# A nanobody against an archaeal phenylacetic acid degradation protein

We started with a nanobody (VHH) modelled against a phenylacetic acid degradation protein from Archaea.

Target: MTEDTAFHPTFPGFGRMVGLRPVEYGDGECTVEVEVKEAHLNAGGVAHGGLHATLLDTALGGALLSLVRPEEWCATAEIVVSYIRPSTEGMTLTANGKVVKRGKSIAHMEGEIRDSEGRLIATAKGTWAIWKVD

Starting nanobody: QVQLVESGGGLVQAGGTLKLSCAASGSLSGITLFAWYRQAPGKQRELVASIKGGWFPKYADSVKGRFTISKDNAENTLYLRMNSLKPEDTAVYYCKAQDLRGRDGAAYWGQGTQVTVSS

Computed backbone of the complex, before any changes:
Amino acid sequence: MTEDTAFHPTFPGFGRMVGLRPVEYGDGECTVEVEVKEAHLNAGGVAHGGLHATLLDTALGGALLSLVRPEEWCATAEIVVSYIRPSTEGMTLTANGKVVKRGKSIAHMEGEIRDSEGRLIATAKGTWAIWKVD
Amino acid sequence: QVQLVESGGGLVQAGGTLKLSCAASGSLSGITLFAWYRQAPGKQRELVASIKGGWFPKYADSVKGRFTISKDNAENTLYLRMNSLKPEDTAVYYCKAQDLRGRDGAAYWGQGTQVTVSS
């Protein structure tokens, strides 16, 4: 009944290159997943912090895009990531982003990453700029 | 320069299905919005569905659950699958592409394709 509005199978561009998968989007929230692969690892054998940041940036941005008007666009102004637990190859990481407050030209966002067992992997707070295209 | 050409419109009975296509060509890098709009006689053009940032779909309340927007990136073709059509869906349907990153980003429109839903 609502499957047509639930998600598309892949992101384009950088999201596709990293392997991000959209899960759900709407009402000021967005869920994005990734499976940790060898290419995501740092020299220490765990997922590079850039993977978590990319996942969170996408989830937070998607949450805001679910609320903006058709003529509006938005972009990341700031994202602050706190890394709580390491991620290893084979883990599925799920990011949930949400709009905390949408102002006129600035939105405040928060989000988190959890693994398949519900353990907290990372958190984020962020600020997005919003503008209208005439 | 971006060119958009719509097709797939026509006459259909209420409850029917149509699939609209919008073939996009030209300089598509930088386009952040692909959308379908419609305009019935004597009414303002209204958003039907859009994809922002390559993935993020959005729908007008009047079409949620009945219409599906999608894009084939290999063919650069935007689609609108319209199920459970109603006489109120009768309109000229337009494809739009736009670069939303700047305040004066260029918007491109197709010529439109007529959809007529009879009771």
């Amino acid at each position: 009944m609502t499957e047509d509005t639930a998600f598309h199978p892949t992101f384009p561009g950088f999201g596709r290159m990293v392997g991000l998968r959209p899960v759900e989007y709407g009402d000021g929230e967005c869920t994005v997943e990734v499976e940790v692969k060898e290419a995501h690892l740092n020299a220490g054998g765990v997922a590079h912090g850039g993977l978590h940041a990319t996942l969170l940036d996408t989830a937070l941005g998607g949450a805001l895009l679910s609320l903006v008007r058709p003529e509006e666009w938005c972009a990341t102004a700031e994202i602050v990531v706190s890394y709580i637990r390491p991620s290893t190859e084979g883990m599925t990481l799920t990011a949930n982003g949400k709009v905390v407050k949408r102002g006129k030209s600035i939105a405040h966002m928060e989000g988190e990453i959890r693994d398949s067992e519900g353990r907290l992997i990372a958190t984020a707070k962020g600020t997005w700029a919003i503008w209208k295209v005439d | 320069q971006v060119q958009l050409v719509e097709s797939g419109g026509g006459l259909v009975q209420a409850g029917g299905t149509l699939k609209l296509s919008c073939a996009a060509s030209g300089s598509l890098s930088g386009i952040t919005l692909f959308a379908w709009y419609r305009q019935a006689p004597g009414k303002q053009r209204e958003l039907v569905a859009s994809i922002k940032g390559g993935w993020f779909p959005k729908y007008a309340d009047s079409v949620k659950g009945r219409f599906t927007i999608s894009k084939d990136n290999a063919e650069n073709t935007l689609y609108l699958r319209m199920n459970s059509l109603k006489p109120e869906d009768t309109a000229v349907y337009y494809c739009k592409a736009q670069d939303l990153r700047g305040r004066d980003g260029a918007a491109y429109w197709g010529q439109g394709t007529q959809v007529t839903v009879s009771s």

All structures were computed, and every verdict on binding came from a prediction, not an experiment. Residues are numbered sequentially along each chain, without an antibody numbering scheme.

The nanobody's CDR2 loop laid W55, F56 and P57 against target Y25, with W55 and F56 also reaching target F11. Nearby, binder K52 hydrogen-bonded to the backbone of target R69, P70 and E72. Target W73 was covered by T32 of CDR1, K52, and L100 of CDR3, while target P70 met K52 and framework L47. CDR3 also formed hydrogen bonds with target W131 and D134.

Each mutant was built on the template, meaning the best design so far, and compared with it. Mutations always refer to the binder.

## 1. L33F+P57I

In the L33F+P57I variant, predicted recognition of the target improved over the start. In CDR1, L33 had only grazed target P70, whereas F33 packed against it, as aromatic rings often do with proline. In CDR2, I57 traded proline's packing on target Y25 for a backbone hydrogen bond, plausibly helped by the amide hydrogen that proline lacks.

The pose shifted, bringing W55 onto target G62 and L65 and F56 onto S66, while T32 and K58 lost contacts. Neither mutation could be credited alone, and both entered the template.

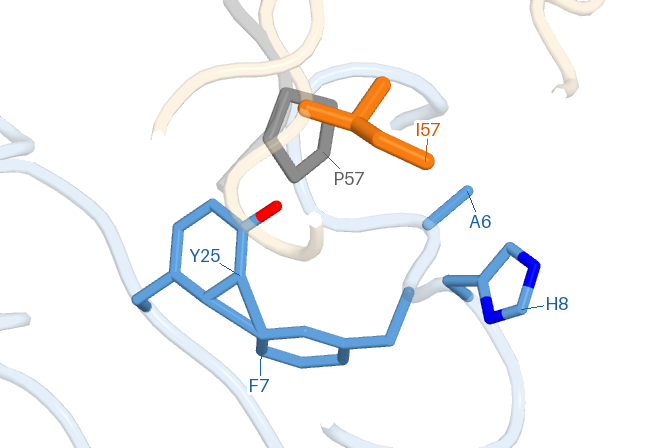
P57I near target F7, H8 and Y25, with the old side chain gray, the new one orange and target residues blue. Dashes in these pictures mark polar contacts in a single prediction; the text follows the consensus of the predictions, so the two can differ.

## 2. F56L

For mutant F56L, computed target binding was enhanced. The smaller leucine gave up target G62 but kept Y25, L65 and S66. Binder T32 returned to target W73, K52 reached L65, and K58 bonded to the backbone of S66. A compact hydrophobic side chain may have let its neighbours settle against this helix. We kept L56.

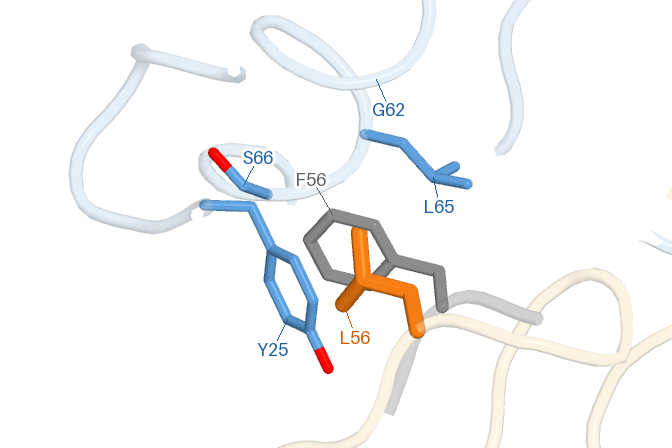
F56L among target Y25, G62, L65 and S66.

## 3. F33Y

With F33Y, the modelled complex seemed more loosely bound. Tyrosine only brushed target P70, where phenylalanine had packed, and binder L100 lost target E71. The added hydroxyl perhaps fitted awkwardly in this setting, and F33 stayed.

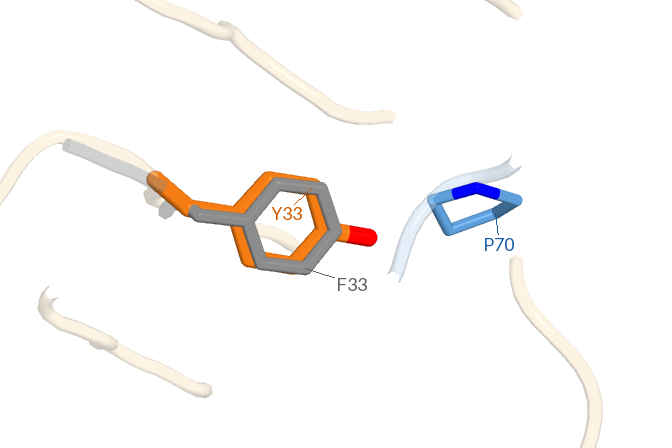
F33Y beside target P70.

## 4. G53P+G102L

In the G53P+G102L variant, predicted recognition was far poorer than in the template, and no reliable pose emerged. Both glycines had lain at the margin, G53 of CDR2 near target P12 and W73, and G102 of CDR3 near W131 and V133. Proline could have strained the CDR2 backbone, or leucine crowded CDR3, but we could not separate the two. Neither was kept.

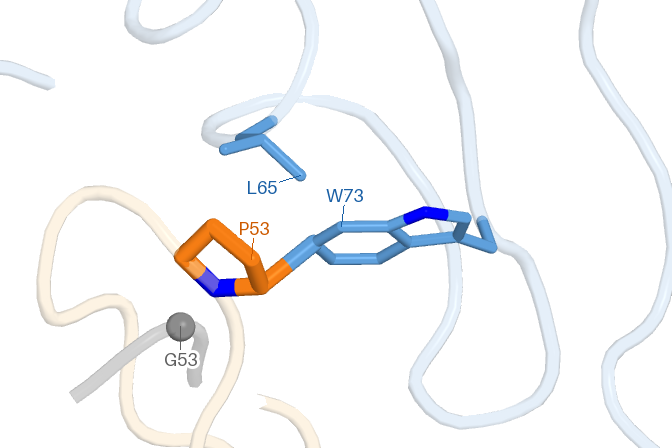
G53P with target L65 and W73.

## 5. I51V+W55Q+R101K

For mutant I51V+W55Q+R101K, predicted binding was greatly diminished, with no trustworthy placement. Binder I51 had made no steady contact, and R101 had bonded to target W131 through its backbone, which lysine could also supply. W55, however, had spanned target F11, P12, P22, Y25 and G62. Putting polar glutamine on that greasy surface was the likeliest cause, though it was not isolated. The template stood.

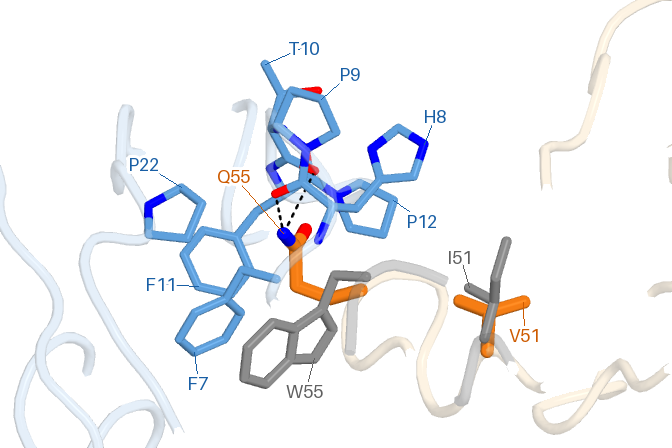
W55Q and I51V near target F7, H8, F11, P12 and P22.

## 6. L100E+R103I

With L100E+R103I, the complex seemed much more loosely bound, and its predicted pose was uncertain. Binder L100 had packed against target E71, W73 and V133, so glutamate would bring a negative charge to hydrophobic groups and another acid. R103 had paired backbone to backbone with target D134, and branched isoleucine might have disturbed that geometry. Both were dropped.

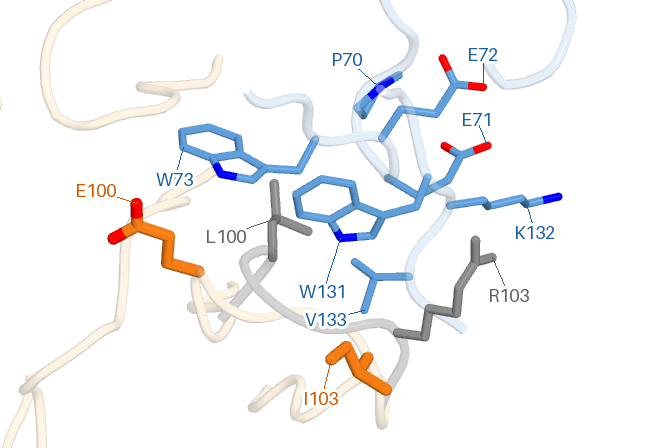
L100E and R103I, laid onto the earlier design's pose, near target E71, W73, W131 and V133.

## 7. F33D

In the F33D variant, computed recognition fell far below the template's. Aspartate made no steady contact where the ring had met target P70. Binder L47 also left P70, T32 left W73, and K52 lost its bond to R69, though it gained packing on V68. This single mutation suggested that a short, charged side chain could not support the surrounding contacts. We retained F33.

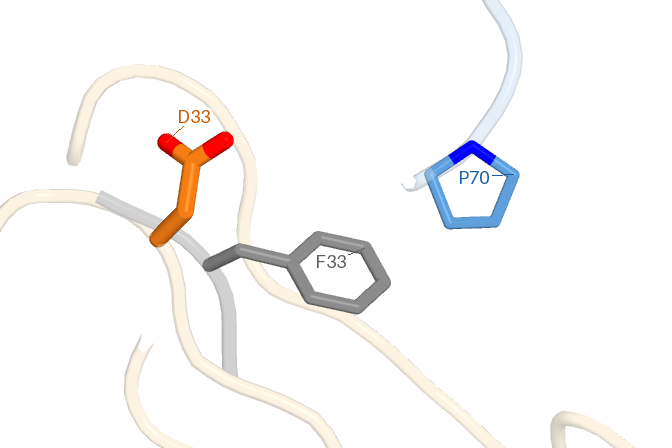
F33D beside target P70.

## 8. L56G+L100Y+G105V

For mutant L56G+L100Y+G105V, modelled binding was sharply diminished, leaving no dependable pose. Glycine removed the side chain that had covered target Y25, L65 and S66. In CDR3, tyrosine added bulk at the site against target W73, and valine enlarged a residue that had skimmed V133. Any of these could have contributed, and none was kept.

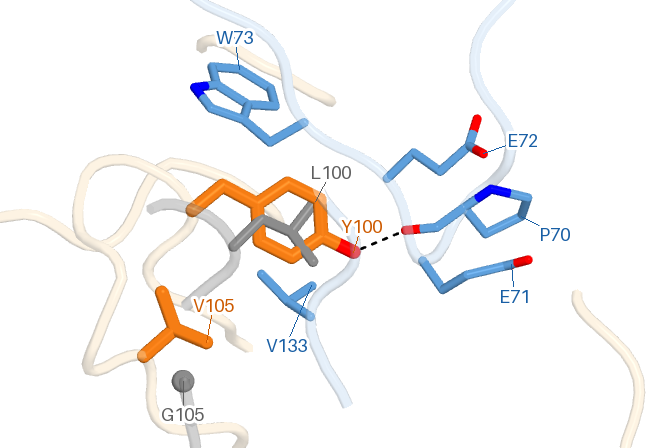
L100Y and G105V near target P70, E71, W73 and V133.

## 9. I51L+G102T

With I51L+G102T, the predicted complex seemed more tightly bound. In CDR2, L51 reached target F7, a hydrophobic contact that isoleucine had not held, although binder W55 lost P12. T102, like glycine, only skimmed target W131 and V133, so its contacts explained little. The new packing may have helped, or threonine may have steadied CDR3. Both joined the template.

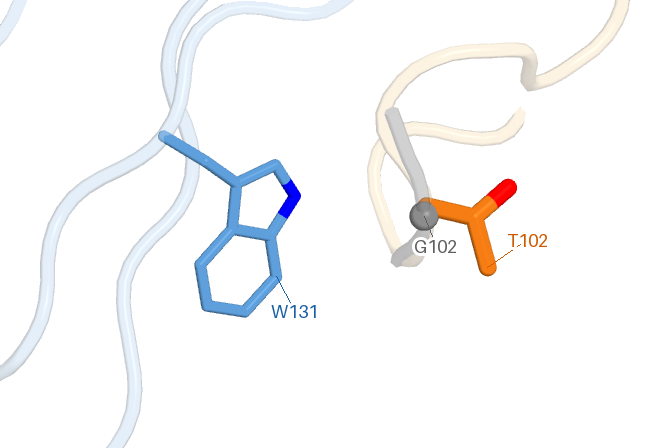
G102T beside target W131.

## 10. F33M+K52G

In the F33M+K52G variant, predicted recognition was much poorer, and the nanobody could not be placed reliably. Binder K52 had laid its long chain against target L65, P70 and W73 and bonded to the backbone of R69, P70 and E72. Glycine could replace neither role of that side chain. This probably mattered, although methionine also removed the ring against target P70. The template was unchanged.

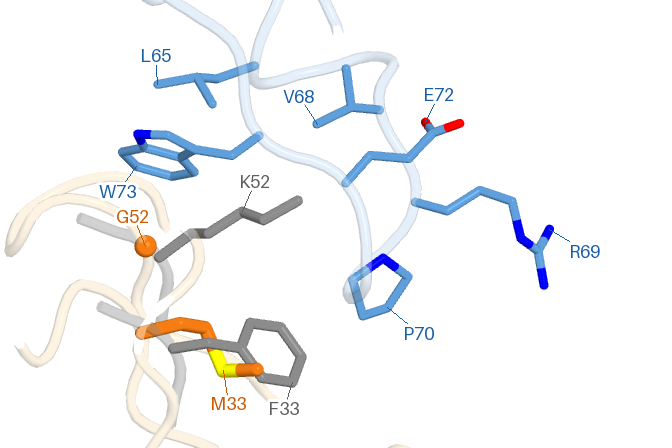
K52G and F33M near target L65, R69, P70, E72 and W73.

## 11. F33G+T102S

For mutant F33G+T102S, computed binding was heavily diminished. Serine remained as peripheral as threonine, but G33 lost target P70. The pose shifted, and although binder Q98 gained target V133, T32 left W73, K52 left L65 and L56 left S66. Loss of the ring was the more plausible cause, given F33D. We kept neither mutation.

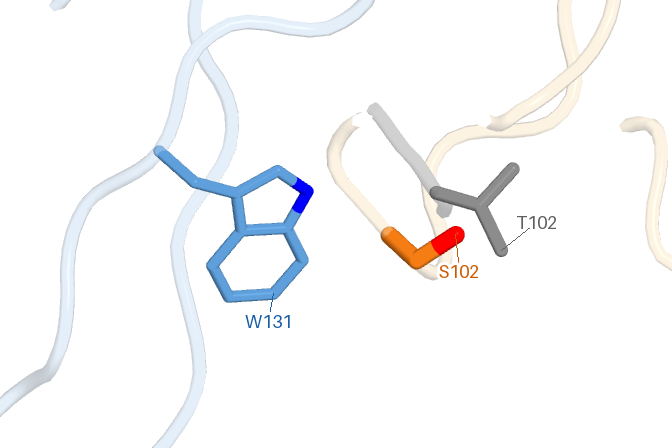
T102S beside target W131.

## 12. L51I+K58E+L100M

With L51I+K58E+L100M, the modelled complex seemed more tightly bound. Flexible M100 kept leucine's contacts and added target E72, perhaps by following the surface more closely. Position 51 returned to isoleucine and gave up target F7, while E58 lost lysine's bond to target S66.

Binder K52 let go of target R69 and P70 and bonded to the backbone of L65 and V68, and W55 regained P12. The gain could not be assigned to one mutation, but it showed that the F7 and K58 contacts were dispensable here. All three were carried forward.

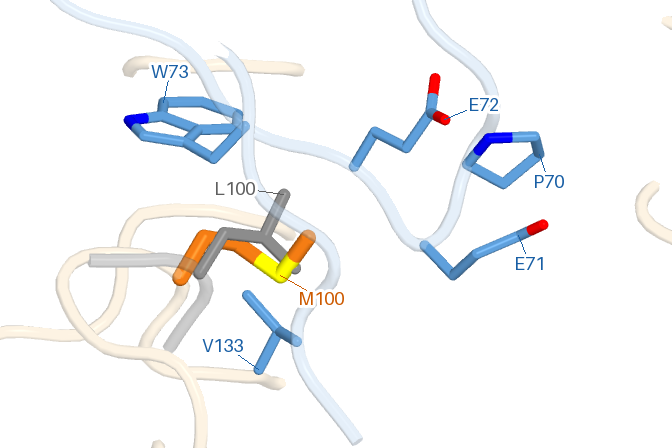
L100M among target P70, E71, E72, W73 and V133.

## 13. W55Y+M100V+T102V

In the W55Y+M100V+T102V variant, predicted recognition was far poorer, with no credible pose. Tyrosine offered a smaller, more polar ring to the patch around target F11 and Y25. Valine at 100 probably lacked methionine's reach across target E71 to W73, while V102 removed a peripheral hydroxyl. Their separate costs were unknown, and the template stood.

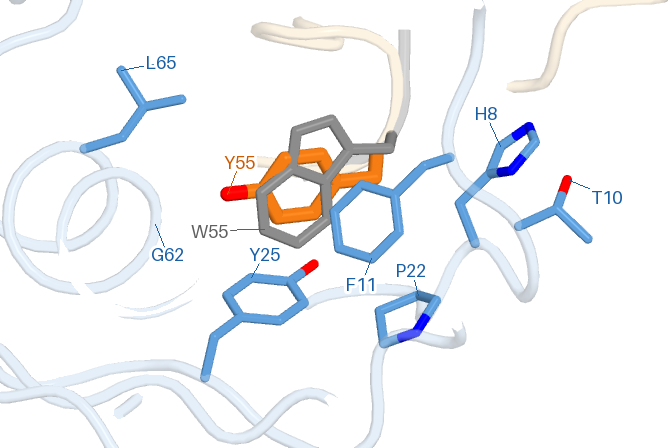
W55Y among target F11, P22, Y25, G62 and L65.

## 14. F33Y

For mutant F33Y, on this newer template, predicted binding was roughly preserved. Tyrosine again merely brushed target P70, but this time no other contact was lost. The cost of the hydroxyl apparently depended on its surroundings. With no clear gain, F33 stayed.

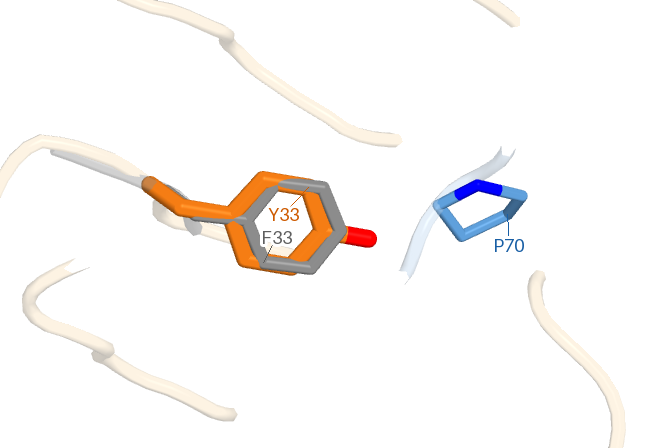
F33Y beside target P70.

## 15. T32M+F33R+T102L

With T32M+F33R+T102L, the computed complex seemed far more loosely bound. M32 still packed on target W73, R33 on P70, and L102 stayed marginal. The losses lay elsewhere: binder L47 left target P70, Q98 left V133, and R103 lost its bond to D134. Longer side chains may have displaced their neighbours, so keeping local contacts was not enough. None was adopted.

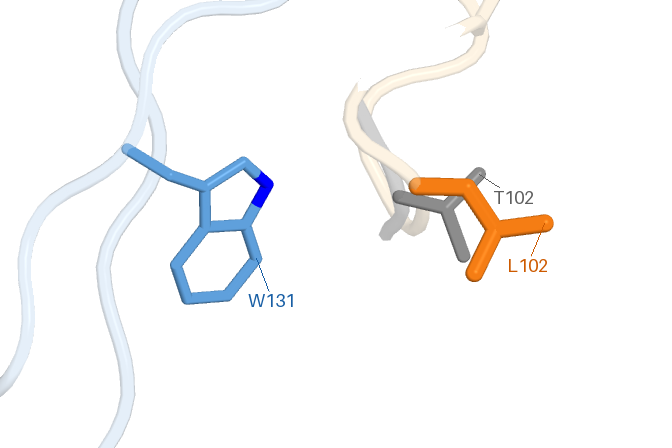
T102L beside target W131.

## 16. T32V+W55F

In the T32V+W55F variant, predicted recognition was much poorer than in the template. V32 still met target W73. F55 kept target F11 and Y25 and gained L65 and a backbone bond to Y25, but lost P12, P22 and G62. The smaller ring probably could not span the patch, although a cost from valine was not excluded. Both were discarded.

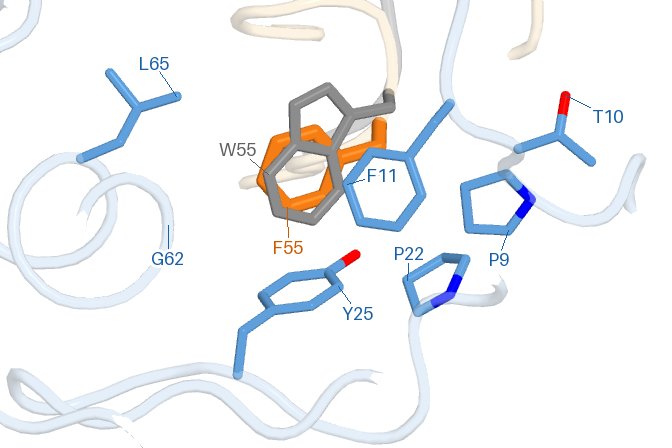
W55F among target F11, P22, Y25, G62 and L65.

## What the predictions favored

The best design came from mutant 12 and carried L33F+F56L+P57I+K58E+L100M+G102T. It was predicted to bind far better than the start, with a confidently modelled interface.

Final nanobody: QVQLVESGGGLVQAGGTLKLSCAASGSLSGITFFAWYRQAPGKQRELVASIKGGWLIEYADSVKGRFTISKDNAENTLYLRMNSLKPEDTAVYYCKAQDMRTRDGAAYWGQGTQVTVSS

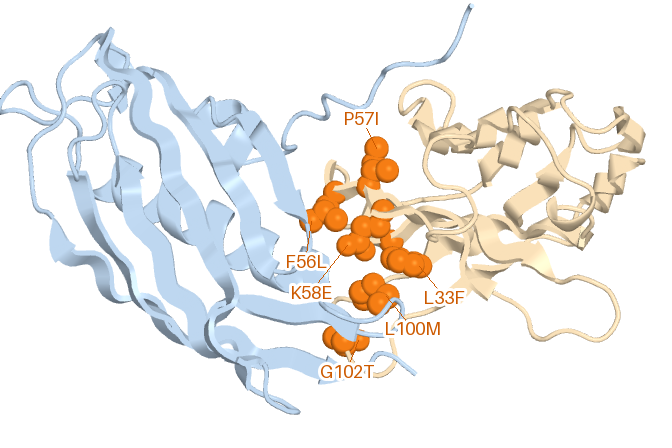
The final complex, with the target pale blue, the binder pale orange and side chains that differ from the start as orange spheres.

In CDR2, the predictions favored tryptophan at 55 across target F11, P12, P22, Y25 and G62, and leucine at 56 against Y25, L65 and S66. Beside them, the best design had an I57 backbone bond to target Y25 and a long lysine at 52 bonding to the backbone of L65 and V68.

Around target P70 and W73, they favored phenylalanine at 33, supported by L47, with a small threonine at 32. In CDR3, they favored a flexible hydrophobic residue at 100, methionine or leucine, against target W73 and V133, with backbone bonds to W131 and D134.

They argued against charge or glycine at 33, smaller side chains at 55, glycine at 52 or 56, proline at 53, and acidic, aromatic or short residues at 100. Apart from F33D, these warnings rested on combined mutations and were therefore less certain.